# A nanobody against a strand surface of 1,4-alpha-glucan branching enzyme

The site on 1,4-alpha-glucan branching enzyme posed a problem of mixed chemistry. Its strands and nearby loops placed leucine, valine and phenylalanine beside lysine, arginine and glutamate, so a binder had to cover nonpolar surface without stranding charges away from water. All structures here were predicted, and the effect of each swap was judged from the computed interface rather than measured.

Target sequence: MSSSDTTNDHGTIQKWAEARDGRPSVVRTGGKGGVLRIDFGEKEADFEEVSWEEFFKIFEENKLSFLYQDKTKDGKTSRFNKFVERE

Starting nanobody (VHH, 122 residues): DVQLVESGGGLVQPGGSLRLSCAASGFTFSDVDLGWFRQAPGKEREFIGAINLLGDITWYAYSEKGRFTISRDNSKNTLYLQMNSLRPEDTAVYYCAAAGKDTFLRRFIDYWGQGTLVTVSS

This is the structural model for those sequences.
Amino acid sequence: MSSSDTTNDHGTIQKWAEARDGRPSVVRTGGKGGVLRIDFGEKEADFEEVSWEEFFKIFEENKLSFLYQDKTKDGKTSRFNKFVERE
Amino acid sequence: DVQLVESGGGLVQPGGSLRLSCAASGFTFSDVDLGWFRQAPGKEREFIGAINLLGDITWYAYSEKGRFTISRDNSKNTLYLQMNSLRPEDTAVYYCAAAGKDTFLRRFIDYWGQGTLVTVSS
Repeated sequence: MSSSDTTNDHGTIQKWAEARDGRPSVVRTGGKGGVLRIDFGEKEADFEEVSWEEFFKIFEENKLSFLYQDKTKDGKTSRFNKFVERE
Repeated sequence: DVQLVESGGGLVQPGGSLRLSCAASGFTFSDVDLGWFRQAPGKEREFIGAINLLGDITWYAYSEKGRFTISRDNSKNTLYLQMNSLRPEDTAVYYCAAAGKDTFLRRFIDYWGQGTLVTVSS
């Protein structure tokens, strides 16, 4: 049985990401703000690392929520995450 | 060519159940997250829920809490939406969607199906 949680809390998001060696990033889409990503060390040419301050500014401006999983079904640390529309 | 084809829509009475299917082709099905949206007449297309590429994590819009279940069968390249306790306000065109790099934000969906109509009426 796998479980996931959703949060808007910046501290929770930052701790979750940093515990997994994740860094705050954005992919610019030609619009303001771009698409948020957590970069786990597989940097691609279109990922731009930003500060957590800028990351959360974009997060709030786009009214996002963070969907994440702590552990996989097998009990290993999970990197599953999605940014979803805040309801 | 990528295709997502929904089926299983139709007329159903309030309180009833319906199972929608989405058959996929033209891409590696197991490489993408999949999800369902719907659009009622005169309204914006709204998110219902999604399932990750492994099929072990699902997430849903709050308004659909407990009534809808998403599943996928990677051996059949098919996504499912089981809808229970249907209400007239569930009347809409239902779309499947695929996103390999996205978070199921409407503007970043890579592929959309053509839609299947569900009408909930006495």

Numbering ran sequentially along each chain, not by an antibody scheme. A script chose the swaps and applied them to the best design so far, called the parent.

## CDR3 on the strands and CDR2 beside target F80

Design 1 combined K101S and T103V in CDR3. Binder K101 had formed a backbone hydrogen bond with target R37, while T103 had rested against target F83 and hydrogen-bonded to its backbone. The design scored below the parent. It could not be placed confidently on the target, so its contacts were unknown. Valine resembles threonine in shape but lacks the hydroxyl, which may have mattered, although the two swaps could not be separated here.

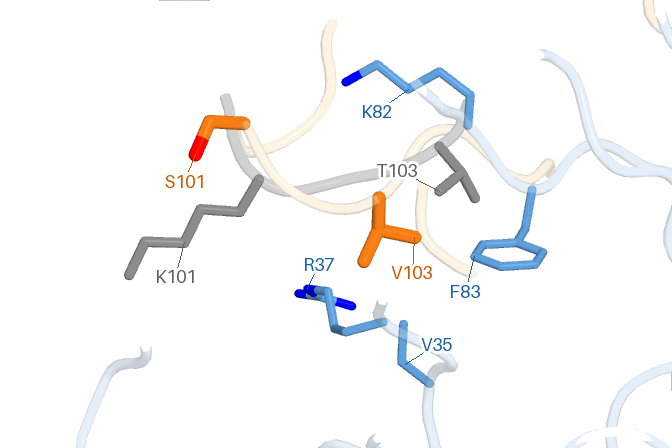
T103V and K101S near target V35, R37, K82 and F83, with old side chains in gray, new ones in orange and target residues in blue. These views use one predicted model apiece and draw its polar contacts as dashes; some don't hold up in repeat predictions, and the text doesn't count them.

Design 2 made the swap R107L in CDR3, where the arginine had only grazed target N62. It underperformed in silico, and no reliable binding arrangement emerged. So faint an original contact did not explain the loss.

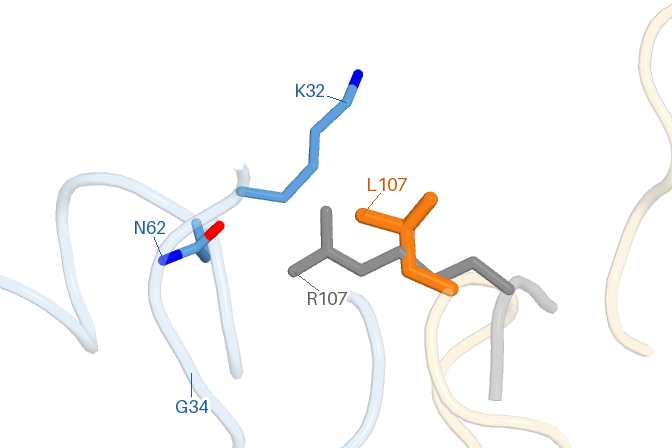
R107L with target K32, G34 and N62.

Design 3 introduced I57E in CDR2, replacing an isoleucine that lay against target Q69 and F80. It came out behind in the prediction. The position of the nanobody was uncertain, but a carboxylate is costly to remove from water and was probably a poor substitute for a hydrocarbon next to a phenyl ring.

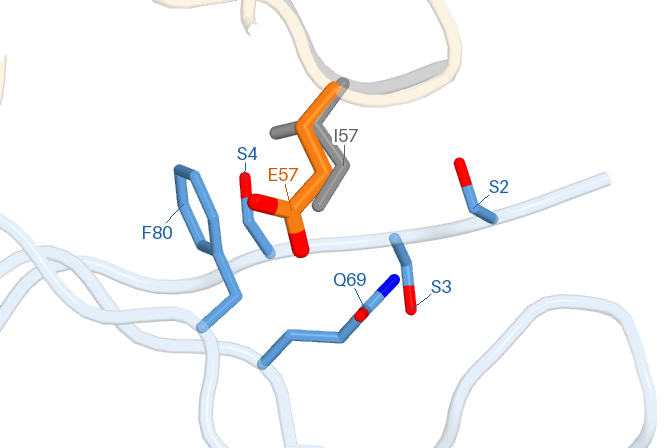
I57E laid onto the parent's pose, near target S4, Q69 and F80.

Design 4 paired N52F in CDR2 with K101N in CDR3. The old asparagine had touched target F80, and the lysine had made its backbone hydrogen bond with target R37. The design scored about level with the parent and was not carried forward.

The new phenylalanine reached target L67, F80 and K82, whereas binder N101 only brushed K82. Binder D56 gained a salt bridge to target K73, and D102 settled against target R37. However, binder W59 traded target F80 and K82 for T6, and T103 lost its hydrogen bond to the target F83 backbone. The gains and losses may have cancelled.

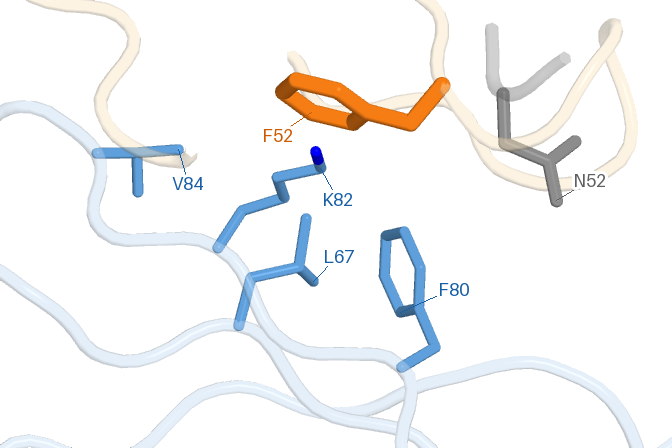
N52F among target L67, F80, K82 and V84.

Design 5 carried D56N in CDR2 and R106H in CDR3, whose original residues had made glancing contact with target S2 and E85, respectively. The pair was predicted to destabilize the complex, and it gave no trustworthy pose. Each swap largely or wholly removed a charge, but the sparse contacts did not show which was responsible.

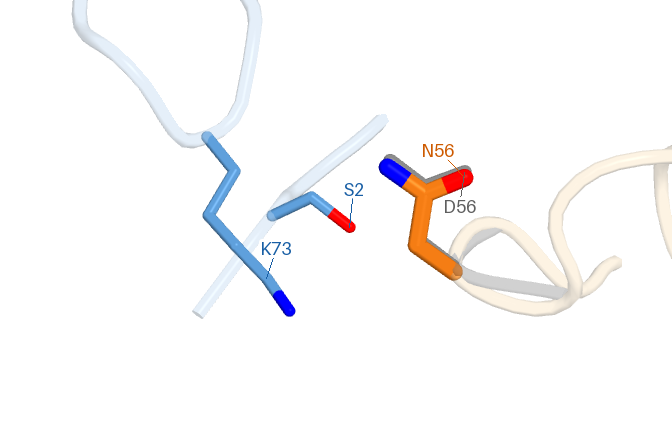
D56N superimposed on the parent's pose, with target S2 and K73.

Design 6 changed two CDR2 neighbours through D56Q and I57L. The aspartate had skimmed target S2, and the isoleucine had leaned on target Q69 and F80. This design scored below the parent, with its contacts unresolved. Leucine kept the nonpolar character of the position, so the branching of isoleucine may have mattered, but losing the aspartate was an equally possible cause.

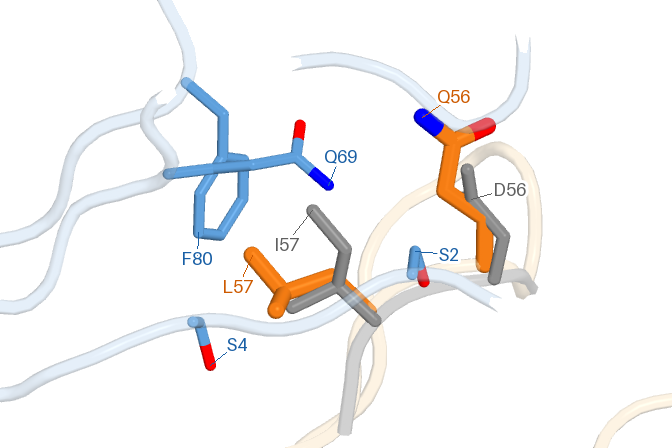
I57L and D56Q laid onto the parent's pose, beside target S2, S4, Q69 and F80.

## The surface around target R37 and K82 to E85

Design 7 made the swap L105I in CDR3, where leucine had nestled against target L64, V84 and E85. The prediction was essentially unchanged, and the parent was retained. Isoleucine still met L64 and E85 but no longer V84. Binder R106 gained a backbone hydrogen bond with target E85, while binder N52 slipped off target F80. Rearranging the same bulk at this position seemed to make little difference.

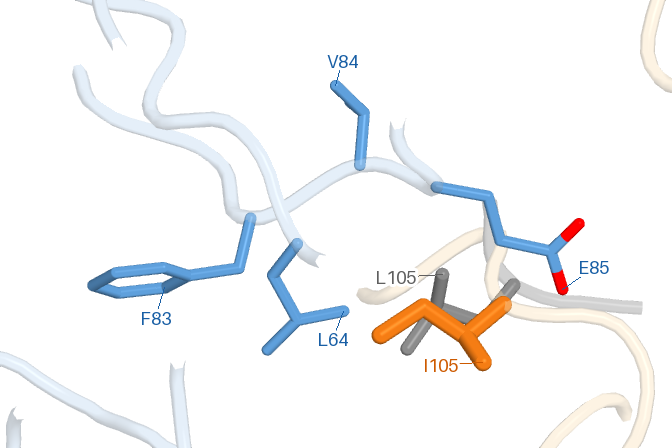
L105I with target L64, F83, V84 and E85.

Design 8 combined W59L in CDR2 with K101E in CDR3. The tryptophan had spanned target L67, F80 and K82, and the lysine had held the backbone hydrogen bond with target R37. The design underperformed in silico and could not be positioned with confidence. Leucine probably could not cover the surface that an indole ring had, though the charge reversal at binder position 101 may also have contributed.

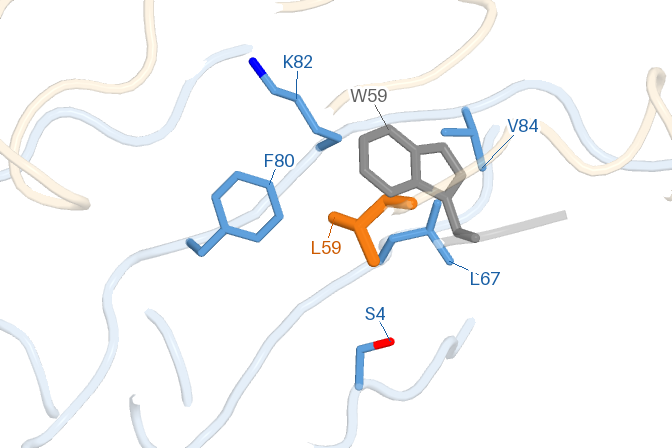
W59L near target L67, F80, K82 and V84.

Design 9 put A99R and T103V into CDR3. The alanine had no consistent contact with the target, while the threonine had both touched target F83 and bonded to its backbone. The design came out behind in the prediction, without a dependable pose. A long, charged arginine might have disturbed the base of the loop, or the missing threonine hydroxyl might have been enough by itself.

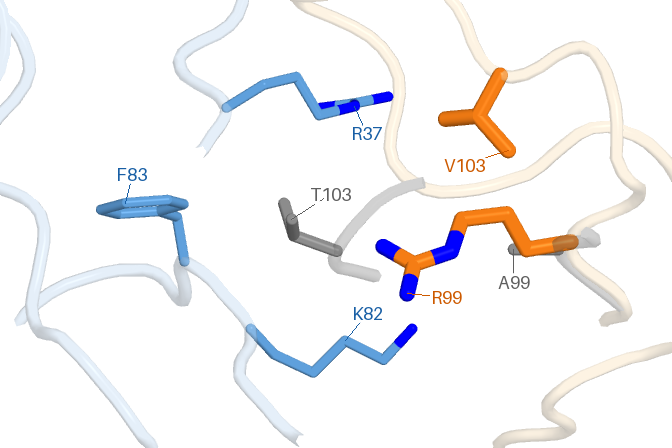
T103V and A99R overlaid on the parent's pose, with target R37, K82 and F83.

Design 10 introduced D102N, replacing the CDR3 aspartate that formed a salt bridge with target R37. It came out roughly even with the parent and was not kept. The asparagine only grazed target V35, and binder N52 lost its contact with target F80. The salt bridge apparently contributed little overall, as is common for ion pairs that compete with water.

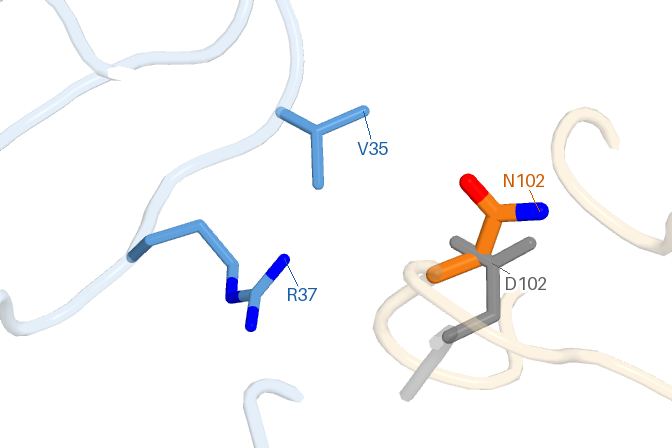
D102N beside target V35 and R37.

Design 11 made the swap L105A, at the CDR3 leucine that had contacted target L64, V84 and E85. It scored far above the parent and became the new parent.

Of those partners, alanine kept only E85, but the interface shifted around it. Binder D102 gained a backbone-to-backbone hydrogen bond with target F83, framework F47 met target E85, and D33 in CDR1 now pressed against its salt-bridge partner, target K82. Binder N52 and W59 came off target F80, and K101 lost its backbone bond with target R37. A smaller side chain probably let CDR3 sit closer to the target strand, which would also explain why the equally bulky isoleucine had brought no gain.

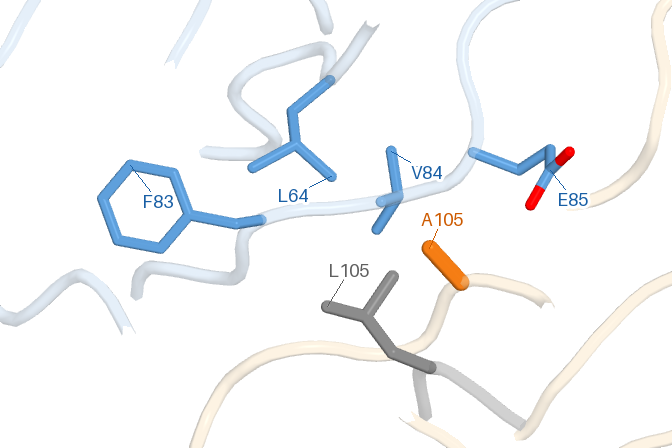
L105A with target L64, F83, V84 and E85.

## The loops around target K82 and F83

Design 12 added T103N to the parent carrying L105A, in which the threonine lay against target F83. It came out far behind in the prediction. The asparagine contacted target K82 instead, and binder N52 returned to target F80. Polarity alone seemed insufficient here, perhaps because the longer amide could not reproduce the compact fit of threonine against F83.

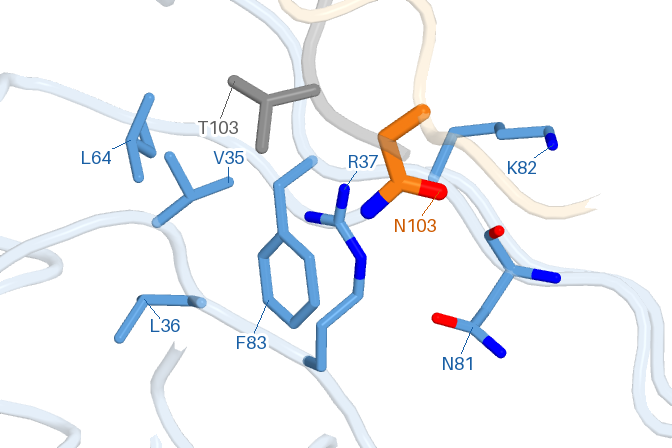
T103N among target V35, R37, L64, K82 and F83.

Design 13 paired I57T with D102E. The CDR2 isoleucine had touched target F80. The CDR3 aspartate had lain against target R37, formed a salt bridge with it and shared a backbone hydrogen bond with target F83. The swaps were predicted to destabilize the complex greatly, and no credible pose was obtained. Threonine offered less nonpolar surface to F80, and the longer glutamate may have crowded the strand, but neither effect was isolated.

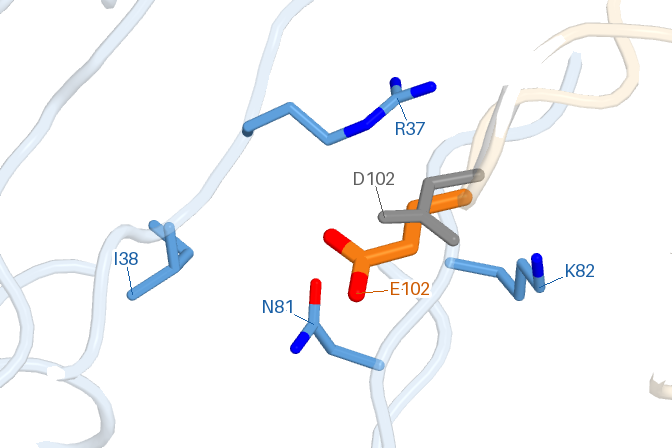
D102E near target R37, I38, N81 and K82.

Design 14 made T103V alone, at the threonine resting on target F83. It scored far below the parent, and its placement on the target was uncertain. Valine kept the shape without the hydroxyl, while asparagine had kept polarity without the shape, so the position seemed to need both. This also made T103V a plausible contributor to the losses in designs 1 and 9, although those had a different parent.

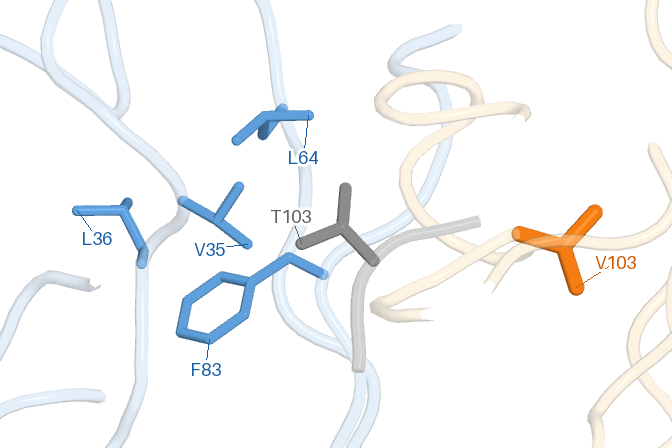
T103V laid onto the parent's pose, with target V35, L36, L64 and F83.

Design 15 combined D102G and A105S in CDR3. The aspartate had engaged target R37 through packing and a salt bridge, and target F83 through the backbone, while the alanine had touched target E85. The design outperformed the parent in silico, and both swaps were carried forward.

Serine stayed against target E85 and added a hydrogen bond to it, whereas glycine only brushed target R37, K82 and F83. On the binder, framework F37 and CDR3 R106 also closed onto E85, and K101 recovered its backbone bond with target R37. Serine may have helped by supplying a hydroxyl while staying small, and glycine by letting the loop adjust, but the credit could not be divided between them.

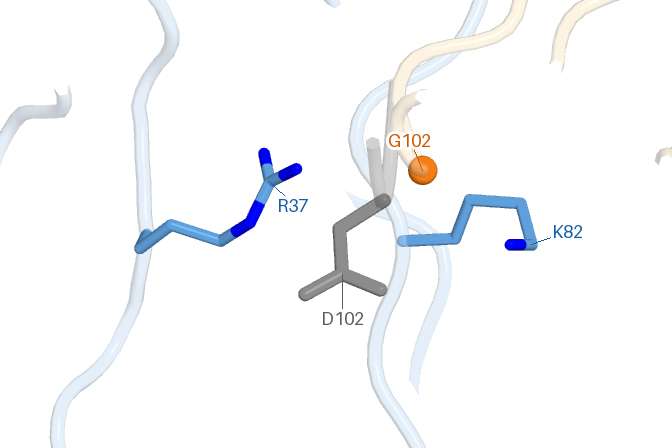
D102G beside target R37 and K82.

Design 16 introduced N52Y and T58A in CDR2. The asparagine had made slight contact with target F80 and K82, and the threonine with target S4. The design scored below the parent and was set aside. Tyrosine lay against F80 and K82, while alanine had no lasting target contact. Binder G102 gained a backbone hydrogen bond with target F83, but binder F37 and S105 both lost their packing against target E85. The changes in CDR2 may have tilted the nanobody away from that glutamate.

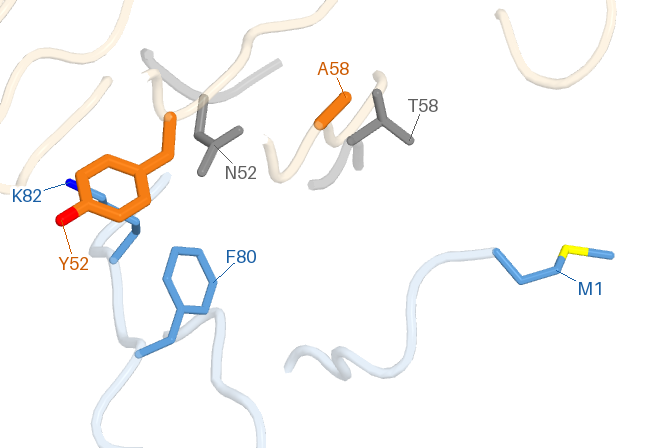
N52Y and T58A with target M1, F80 and K82.

## The whole interface

The best design overall was design 15, which differed from the start by D102G and L105S. It scored far above the starting nanobody, although its interface was predicted with only moderate confidence.

Final sequence: DVQLVESGGGLVQPGGSLRLSCAASGFTFSDVDLGWFRQAPGKEREFIGAINLLGDITWYAYSEKGRFTISRDNSKNTLYLQMNSLRPEDTAVYYCAAAGKGTFSRRFIDYWGQGTLVTVSS

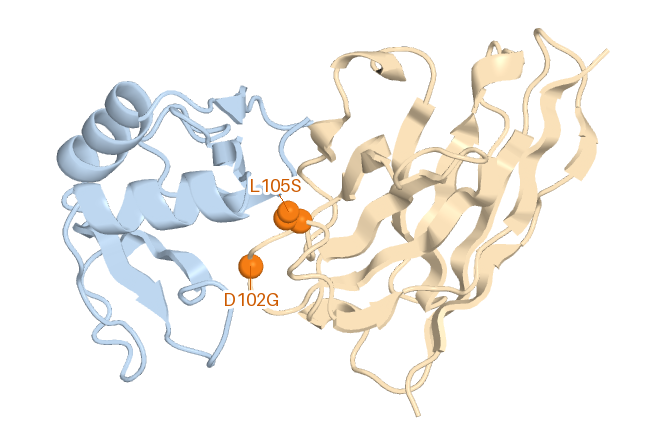
The whole final complex, with the target in pale blue, the binder in pale orange and the side chains that differ from the start as orange spheres.

The predictions favored a binder that laid CDR3 along the target strand from K82 to E85. In the final model, binder F104 paired its backbone with target F83 and E85, and T103 rested on F83. Target E85 received a hydrogen bond from binder S105, a salt bridge from R106 and packing from framework F37 and F47. Target K82 was met by the charge of binder D33 and the ring of W59, which also covered target L67 and V84. At the edges, binder I57 covered target F80, and F108 covered target V35 and N62. Several of these positions were never varied, so their roles rested on the modelled structure alone.

The clearest predicted preferences in the binder were threonine at 103, where valine and asparagine were both costly, and a small residue at 105, alanine or serine rather than leucine or isoleucine. Position 102 did not need a negative charge, despite the nearby target arginine. The predictions also favored keeping R107 and keeping an acid out of position 57. Less certainly, since the evidence came from paired swaps, they favored retaining I57 over leucine or threonine and W59 over leucine, and they showed no benefit from an aromatic ring at 52.